A tyrosine near the end of one target helix lies where the binder's opening loop and first helix converge. It belongs to a group 2 family glycosyltransferase from Pediococcus acidilactici, possibly represented here by a single domain. The starting design, a 70-residue minibinder, also pairs a short strand with the target's strands and rests a second helix against a further surface. All structures, and all verdicts on whether an edit helps binding, are computed rather than measured.

Target sequence: MYNSEDTIRRCLDSIIYADAVNNFKFEVIIVDDCSTDSSRVVVQEYVQKYENIKLITNKENSGISATRNKGLAYSTGEYFTYVDSDDSIDKLYFKSLCKVIESNKYDLIEFGYKKINENGVEAEEVINGCFQFELSNMLSAYFDTEKRDSIGSYTWNKLFKKSLCVNNKITFDENHIYEDVDFVIEYFTYVQNVFYVGKSLYNYFQRGNSTVNTVNKKLVMDRIWSLEQVKKHGKDLDIVGIDFMIDKYCANTLFYLYKLVVNSNLNNLRIEKLIREKILETVNFKVLSLKQKVKLVFLRMHLLKLFLK

Starting binder, which serves as the first lead: RRPRIIDDPDFNAGDKEAVFDQARRVPAEAEADGEEPKPLSIIVPLGIGPDTPYGRQRQLEDQRDELLLS

Computed backbone of the complex, before any changes:
């Protein structure tokens, strides 16, 4: 059983004791969103011991987006990234990334990761090889939710160029909880050169009990908002077939969201009706698979709910 | 040339221009404080719930559920 003190120690130790690269320097910027537990004391110990670690505090609890934006605002690097306090990095992290970082050639550097739960490694999300991605191929994988989710909208398996964010005014939205989807898709519209490192360099620790209990009205509304942001930013992508990819991605996500709410302990008929109406209003029938067309017909007849369990 | 612990009550991270203005100044301020250039900044958010839907919910987007009517 981990508590906040143990998880932040694991996180910071993984960064500090990862295999060093001669003459490669990095900084760690810890941004404390008004924590009230012993994690603050632990972090102050690390700041005292290590010259490359800084601590910045929020005056009041402001949420993940404000915290990430403050970290960006105080960063000095040409590249920046995020490491969640519950997670850890692989010992080969710096050795695998240093040359690509120092080249300064890529607008985005992405790498693989492991999903870890109480029973060990649940999954490894990695594409084999180290290579430059063309934007169209990256976006095809990003929108194809039936394939391995090696790209995704996680911030922690990506190195972002700070100048690209500053010059194009890209920050995390503070009013929604799917802010990473919005940030990442907007960032992609300005990306020309992507490099992929086919190694699992990040350990994403999952807590099974917590995910079941997060379905609520805000989650649903903000997930729908995130799809609107993908459509909005997607207009700026000059990629063959992008409208089809986006429409299919949105449809897949809305049907899944409906199933999730129907099968949850939320028991909220108003939310179920809201998602049903959103599907009927916005889903493009022409892009649907046969299975999805049948689901849509059953949804119109108020029958789909009866068959989702 | 410290501090490395900053309590910044005047900074509003919700103000996009404040974020960008600070981000533009920081490299020069670090140089003036004698800090070596660092090509990578690792940002660690703390005090946020350990399990939030944004970073850990990718599996909820699995669209491979079979059609229930067949």
């Amino acid at each position: 059983m981990y508590n906040s003190e143990d998880t932040i120690r694991r996180c910071l130790d993984s960064i500090i004791y990862a295999d060093a690269v001669n003459n490669f320097k990095f900084e760690v910027i810890i941004v404390d969103d008004c924590s009230t537990d012993s994690s603050r004391v632990v972090v102050q110990e690390y700041v005292q011991k290590y010259e490359n670690i800084k601590l910045i505090t929020n005056k009041e609890n402001s949420g993940i987006s404000a915290t990430r934006n403050k970290g960006l605002a105080y960063s000095t690097g040409e590249y920046f990234t995020y490491v969640d306090s519950d997670d850890s990095i692989d010992k080969l992290y710096f050795k695998s990334l240093c040359k690509v970082i120092e080249s300064n050639k890529y607008d985005l550097i992405e790498f693989g990761y492991k999903k870890i739960n109480e029973n060990g490694v649940e999954a490894e999300e990695v594409i084999n090889g180290c290579f430059q991605f063309e934007l169209s191929n990256m976006l095809s994988a990003y929108f194809d939710t039936e394939k391995r989710d090696s790209i995704g909208s996680y911030t922690w398996n990506k190195l972002f160029k700070k100048s690209l964010c500053v010059n194009n005014k890209i920050t995390f939205d503070e009013n929604h909880i799917y802010e990473d989807v919005d940030f990442v898709i907007e960032y992609f519209t300005y990306v020309q050169n992507v490099f992929y490192v086919g190694k699992s360099l990040y350990n994403y620790f999952q807590r099974g009990n917590s995910t079941v209990n997060t379905v609520n009205k805000k989650l649903v509304m903000d997930r729908i908002w995130s799809l609107e942001q993908v459509k909005k930013h997607g207009k700026d992508l000059d990629i063959v077939g992008i409208d089809f990819m986006i429409d299919k991605y949105c449809a897949n996500t809305l049907f899944y969201l409906y199933k999730l709410v129907v099968n949850s302990n939320l028991n909220n008929l108003r939310i179920e009706k809201l998602i049903r109406e959103k599907i009927l209003e916005t889903v493009n029938f022409k892009v649907l698979s046969l299975k999805q067309k049948v689901k849509l017909v059953f949804l119109r007849m108020h029958l789909l709910k009866l068959f989702l369990k | 040339r410290r501090p490395r612990i900053i309590d910044d009550p005047d900074f509003n991270a919700g103000d996009k221009e404040a974020v960008f203005d600070q981000a533009r100044r920081v490299p020069a301020e670090a140089e003036a404080d004698g800090e070596e250039p660092k090509p990578l900044s690792i940002i660690v958010p703390l005090g946020i719930g350990p399990d939030t839907p944004y970073g850990r919910q990718r599996q909820l987007e699995d669209q491979r559920d079979e059609l229930l009517l067949s």

For the binder edit Asp51Tyr, predicted binding is unaffected. This loop aspartate only grazes target Arg207, and the tyrosine finds no lasting partner, which suggests that the position contributes little. The edit is set aside.

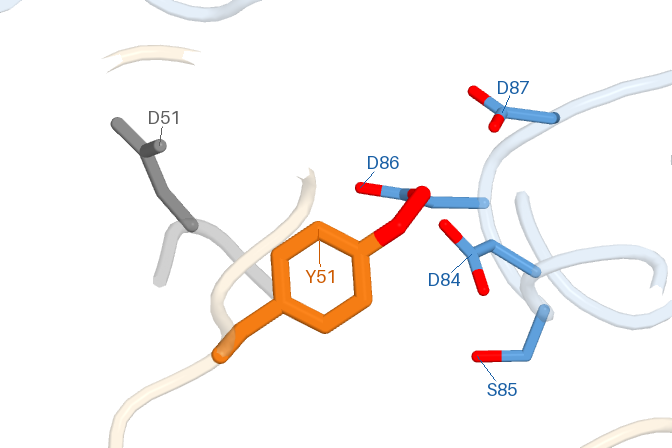
Asp51Tyr near target Asp84, Asp86 and Asp87, with the old side chain in gray, the new one in orange and target residues in blue. Dashes in these pictures mark polar contacts in a single prediction; the description keeps to bonds found in a majority of the models.

A design combining Ile42Val, Gln59Arg and Asp65Pro is expected to bind about as readily as the current lead, which stays. In the binder's strand, valine keeps the backbone hydrogen bonds and the contact with target Val83 but no longer reaches Ile15 or Phe94. In the second helix, Arg59 gains target Tyr154 and a salt bridge to Asp180, while position 65 remains marginal. Gain and loss may cancel.

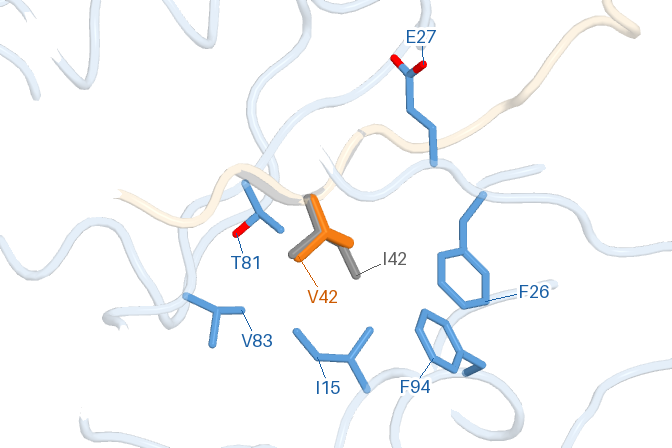
Ile42Val beside target Ile15, Val83 and Phe94.

The variant with Ala13Leu, Glu17Arg and Arg56Gly probably binds worse in the model and is dropped. Leucine touches target Ala66 and Lys70 as alanine does, and position 56 has no stable contact in either form. Reversing the charge at 17, in the first helix, removes a salt bridge to target Lys169. That is a plausible cause, although glycine could also loosen the second helix.

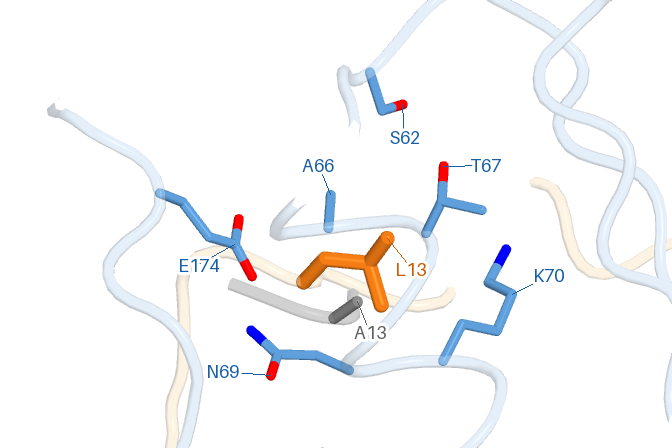
Ala13Leu beside target Ala66 and Lys70.

With Arg4Leu and Ala13Met, computed binding holds level, and the lead is unchanged. In the opening loop, leucine gives up the arginine's contacts with target Val47, Tyr50, Glu51 and Lys54 but preserves the backbone bond to Leu55. Methionine keeps the alanine's partners. The backbone may matter more than the side chain at position 4.

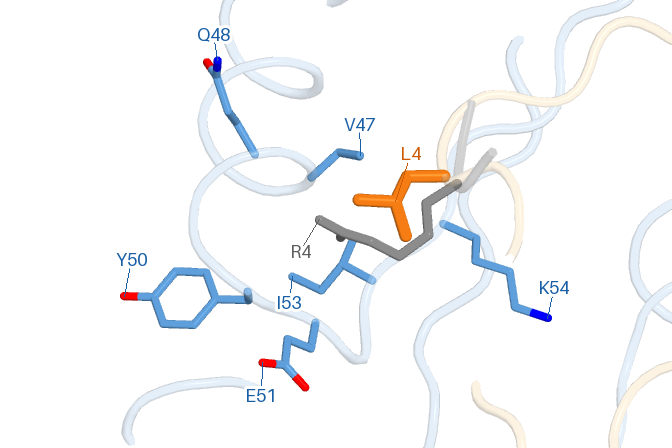
Arg4Leu beside target Val47, Tyr50, Glu51 and Lys54.

The design carrying Tyr54Asp and Glu61Lys is predicted to associate as readily as the current lead and does not replace it. Both edits lie in the second helix. Aspartate loses the tyrosine's packing on target Ile64 and hydrogen bond to Arg68, and sits near the like-charged Asp33. Lys61 forms a salt bridge to target Asp84, perhaps in compensation.

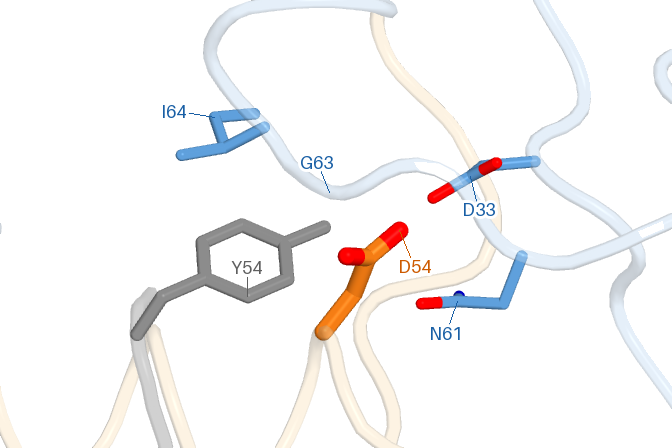
Tyr54Asp near target Asp33 and Ile64, with the old binder superposed on the new pose.

The Gln57Arg variant probably binds better, as modelled, and becomes the current lead. The glutamine, in the second helix, has no lasting partner, whereas arginine lies against target Tyr178 and forms a salt bridge with Asp180. Its long side chain and positive tip appear well suited to an aromatic ring beside an acid, and as the only edit it can take the credit.

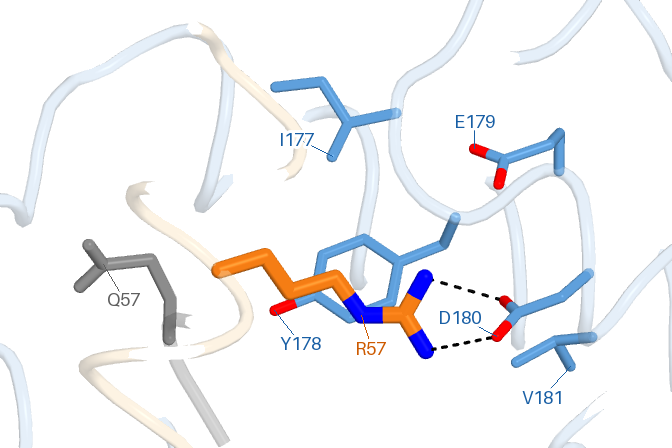
Gln57Arg near target Tyr178 and Asp180, with the old binder superposed on the new pose.

With Glu35Lys, Glu36Asn and Gln63Tyr, predicted binding suffers, and none is kept. In the loop before the strand, Lys35 forfeits a salt bridge to target Lys54, while Asn36 loses only a glancing contact with Lys25. In the second helix, Tyr63 gives up the glutamine's hydrogen bond to the backbone of target Ser210. Either lost polar bond could be responsible.

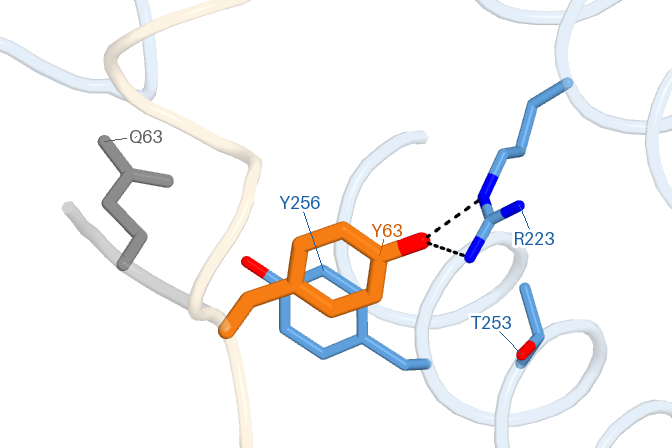
Gln63Tyr near target Arg223, Thr253 and Tyr256, with the old binder superposed on the new pose.

A design with Glu36Lys and Leu67Tyr is expected to bind as readily as the current lead, which stands. Lys36 has no regular partner. Near the binder's end, Tyr67 keeps the leucine's contact with target Tyr256 but not with Leu260. Both positions appear tolerant.

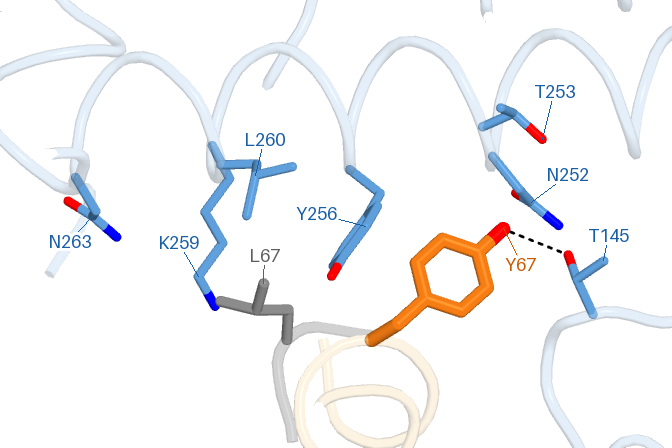
Leu67Tyr beside target Tyr256 and Leu260.

The variant with Glu36Thr, Pro45Phe and Pro53Val probably binds worse, by computation, and is discarded. Thr36 holds no stable contact, and Val53 rests on target Ile177 as proline does. Just past the strand, Phe45 extends from target Ile64 to Thr67, Arg68 and Asp84. These gains do not explain the decline, which may reflect crowding or the loss of proline's rigidity.

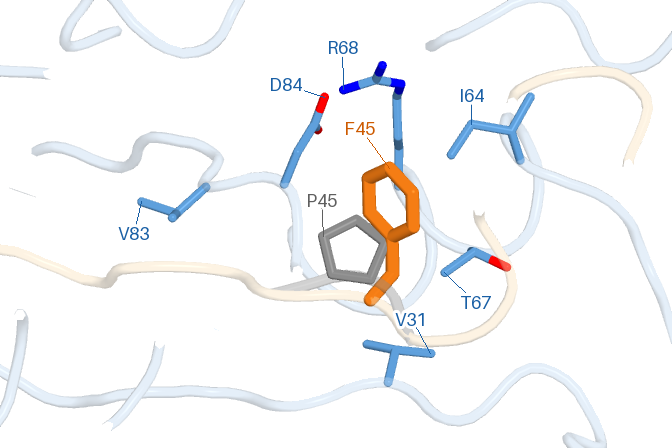
Pro45Phe among target Ile64, Thr67, Arg68 and Asp84.

For Phe11Val with Ile42Trp, modelled binding weakens, so the lead remains. In the opening loop, valine leaves target Lys70 and Ala73 for Tyr74, and nearby binder Asp8 loses its hydrogen bond to that tyrosine. Tryptophan keeps the isoleucine's partners and adds others, including target Phe26, Ile89 and Tyr93. The ring may be too bulky for this position in the sheet, but its effect cannot be separated from that of Val11.

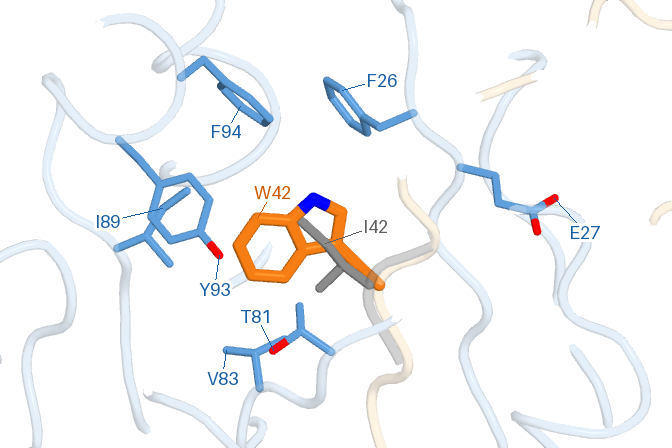
Ile42Trp among target Phe26, Val83, Ile89, Tyr93 and Phe94.

The design bearing Pro39Ala and Glu66Arg is predicted to associate more readily than the current lead, and both edits are carried forward. At the entrance to the strand, alanine loses contact with target Ile101 but gains a backbone hydrogen bond to Lys25, plausibly through the amide hydrogen that proline lacks. In the second helix, arginine replaces an unengaged glutamate and bonds to target Asn209. Either edit, or both, may account for the gain.

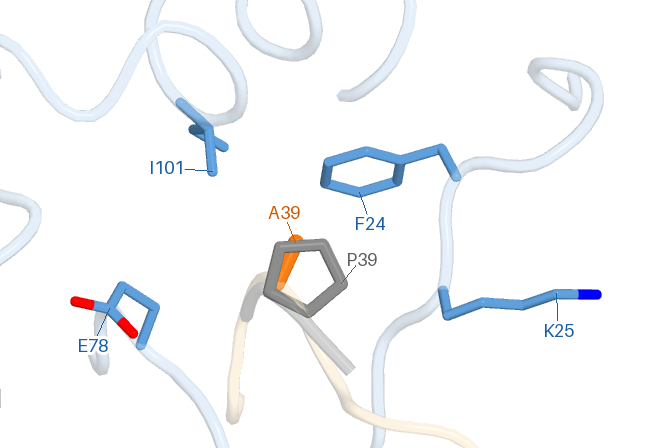
Pro39Ala beside target Phe24, Lys25, Glu78 and Ile101.

The variant with Glu17Trp and Arg66Tyr probably binds worse in the model and is not retained. The salt bridge to target Lys169 and the hydrogen bond to Asn209 both disappear, and neither ring finds a lasting partner. Glu17 is again lost in a poorer design, though again not alone.

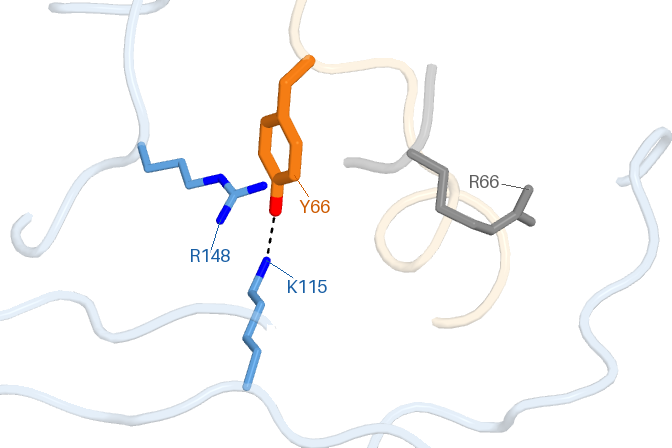
Arg66Tyr near target Lys115 and Arg148, with the old binder superposed on the new pose.

With Ala23His and Leu60Phe, predicted binding falls, and the lead is kept. In the second helix, phenylalanine adds target Val215 and Leu219 to the leucine's contact with Leu260. Histidine, however, loses the alanine's close fit on target Ala73 and its backbone bonds to Ala73 and Lys162, and binder Gln22 slips off Tyr74. The first helix may need a small residue here.

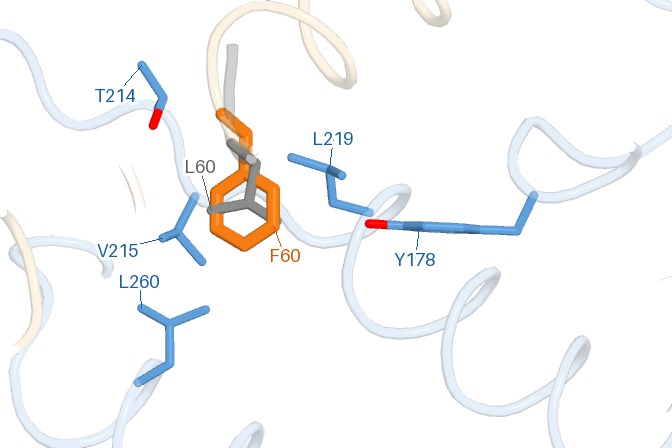
Leu60Phe beside target Val215, Leu219 and Leu260.

The Glu35Arg design is expected to associate less readily than the current lead and is dropped. The salt bridge to target Lys54 is lost and arginine finds no substitute. This lone edit agrees with the earlier design containing Glu35Lys, suggesting that an acid suits the position because it faces a lysine.

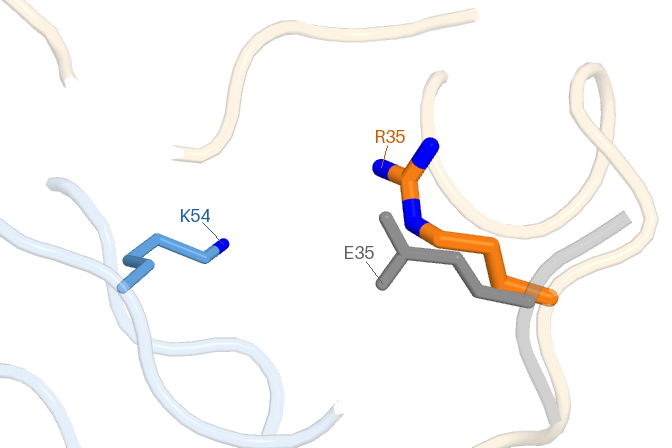
Glu35Arg near target Lys54.

The Asp62Ser variant probably binds about equally, as computed, and the lead is unchanged. Serine, in the second helix, still touches target Gln206 but lacks the aspartate's hydrogen bonds to Tyr204 and the Arg207 backbone. Those bonds seem dispensable, perhaps because water can replace them.

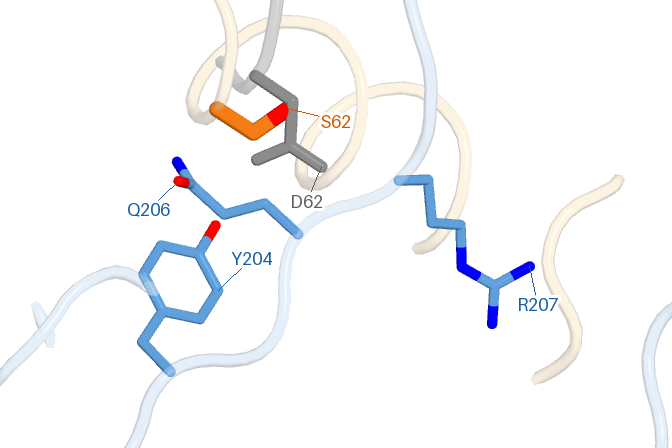
Asp62Ser beside target Tyr204, Gln206 and Arg207.

With Gly14Ser, Gln22Arg and Leu46Asp, predicted binding improves, and all three pass into the lead. Ser14, in the opening loop, adds a side-chain hydrogen bond to target Glu174. Arg22, in the first helix, keeps the packing on target Ala73 and Tyr74 and adds a hydrogen bond to the tyrosine. Just past the strand, Asp46 trades the leucine's packing on target Ile8 and Ile30 for hydrogen bonds to Met1, Asp33 and Thr67, despite the like charge of nearby Asp32. The new polar bonds may explain the gain, but no edit is isolated.

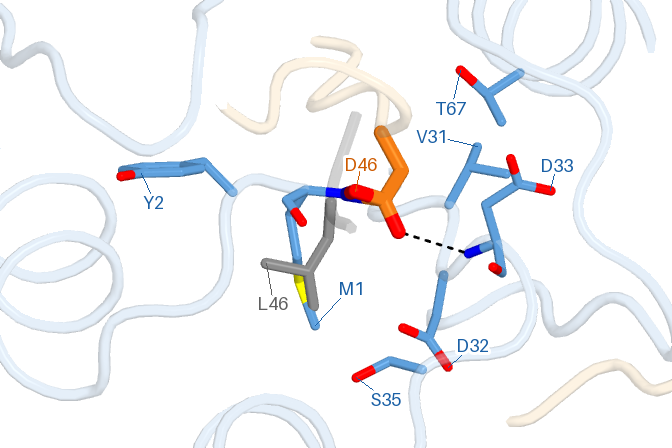
Leu46Asp among target Met1, Asp32, Asp33 and Thr67.

This design is the best overall, with a confidently modelled interface and far better predicted binding than the start. It carries Gly14Ser, Gln22Arg, Pro39Ala, Leu46Asp, Gln57Arg and Glu66Arg.

Final binder: RRPRIIDDPDFNASDKEAVFDRARRVPAEAEADGEEPKALSIIVPDGIGPDTPYGRRRQLEDQRDRLLLS

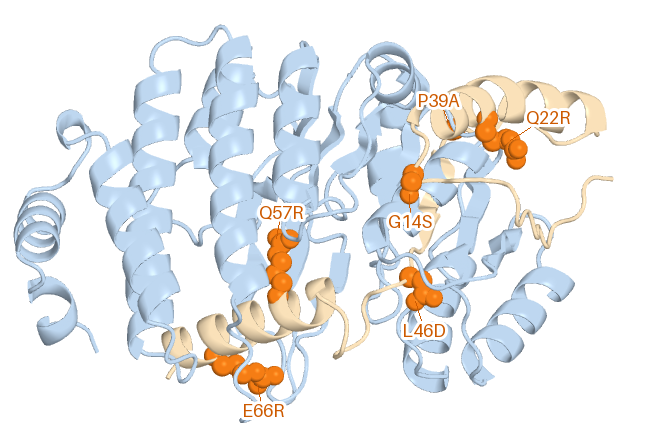
The final complex, with the target in pale blue, the binder in pale orange and side chains that differ from the start as orange spheres.

The predictions favor a binder whose residues 39 to 44 pair with the target's strands through the backbone, with a moderately sized hydrophobic side chain at 42. The opening loop and first helix cover the region around target Tyr74, with an aromatic residue at binder position 11 and a small one at 23. The clearest preferences, each supported by a lone edit, are arginine at 57, facing target Tyr178 and Asp180, and an acid at 35, facing target Lys54. Evidence from combined edits also favors an acid at 17, alanine at 39, and hydrogen-bonding side chains at 14, 22, 46, 63 and 66. Binder positions 4, 36, 51, 62 and 67 appear more forgiving. The predictions argue against positive charges opposite target Lys54 and Lys169, and against aromatic rings that displace polar bonds. Added bulk at 42, 45 or 60 also deserves caution, since it brings more contact but appears only in designs predicted to bind worse.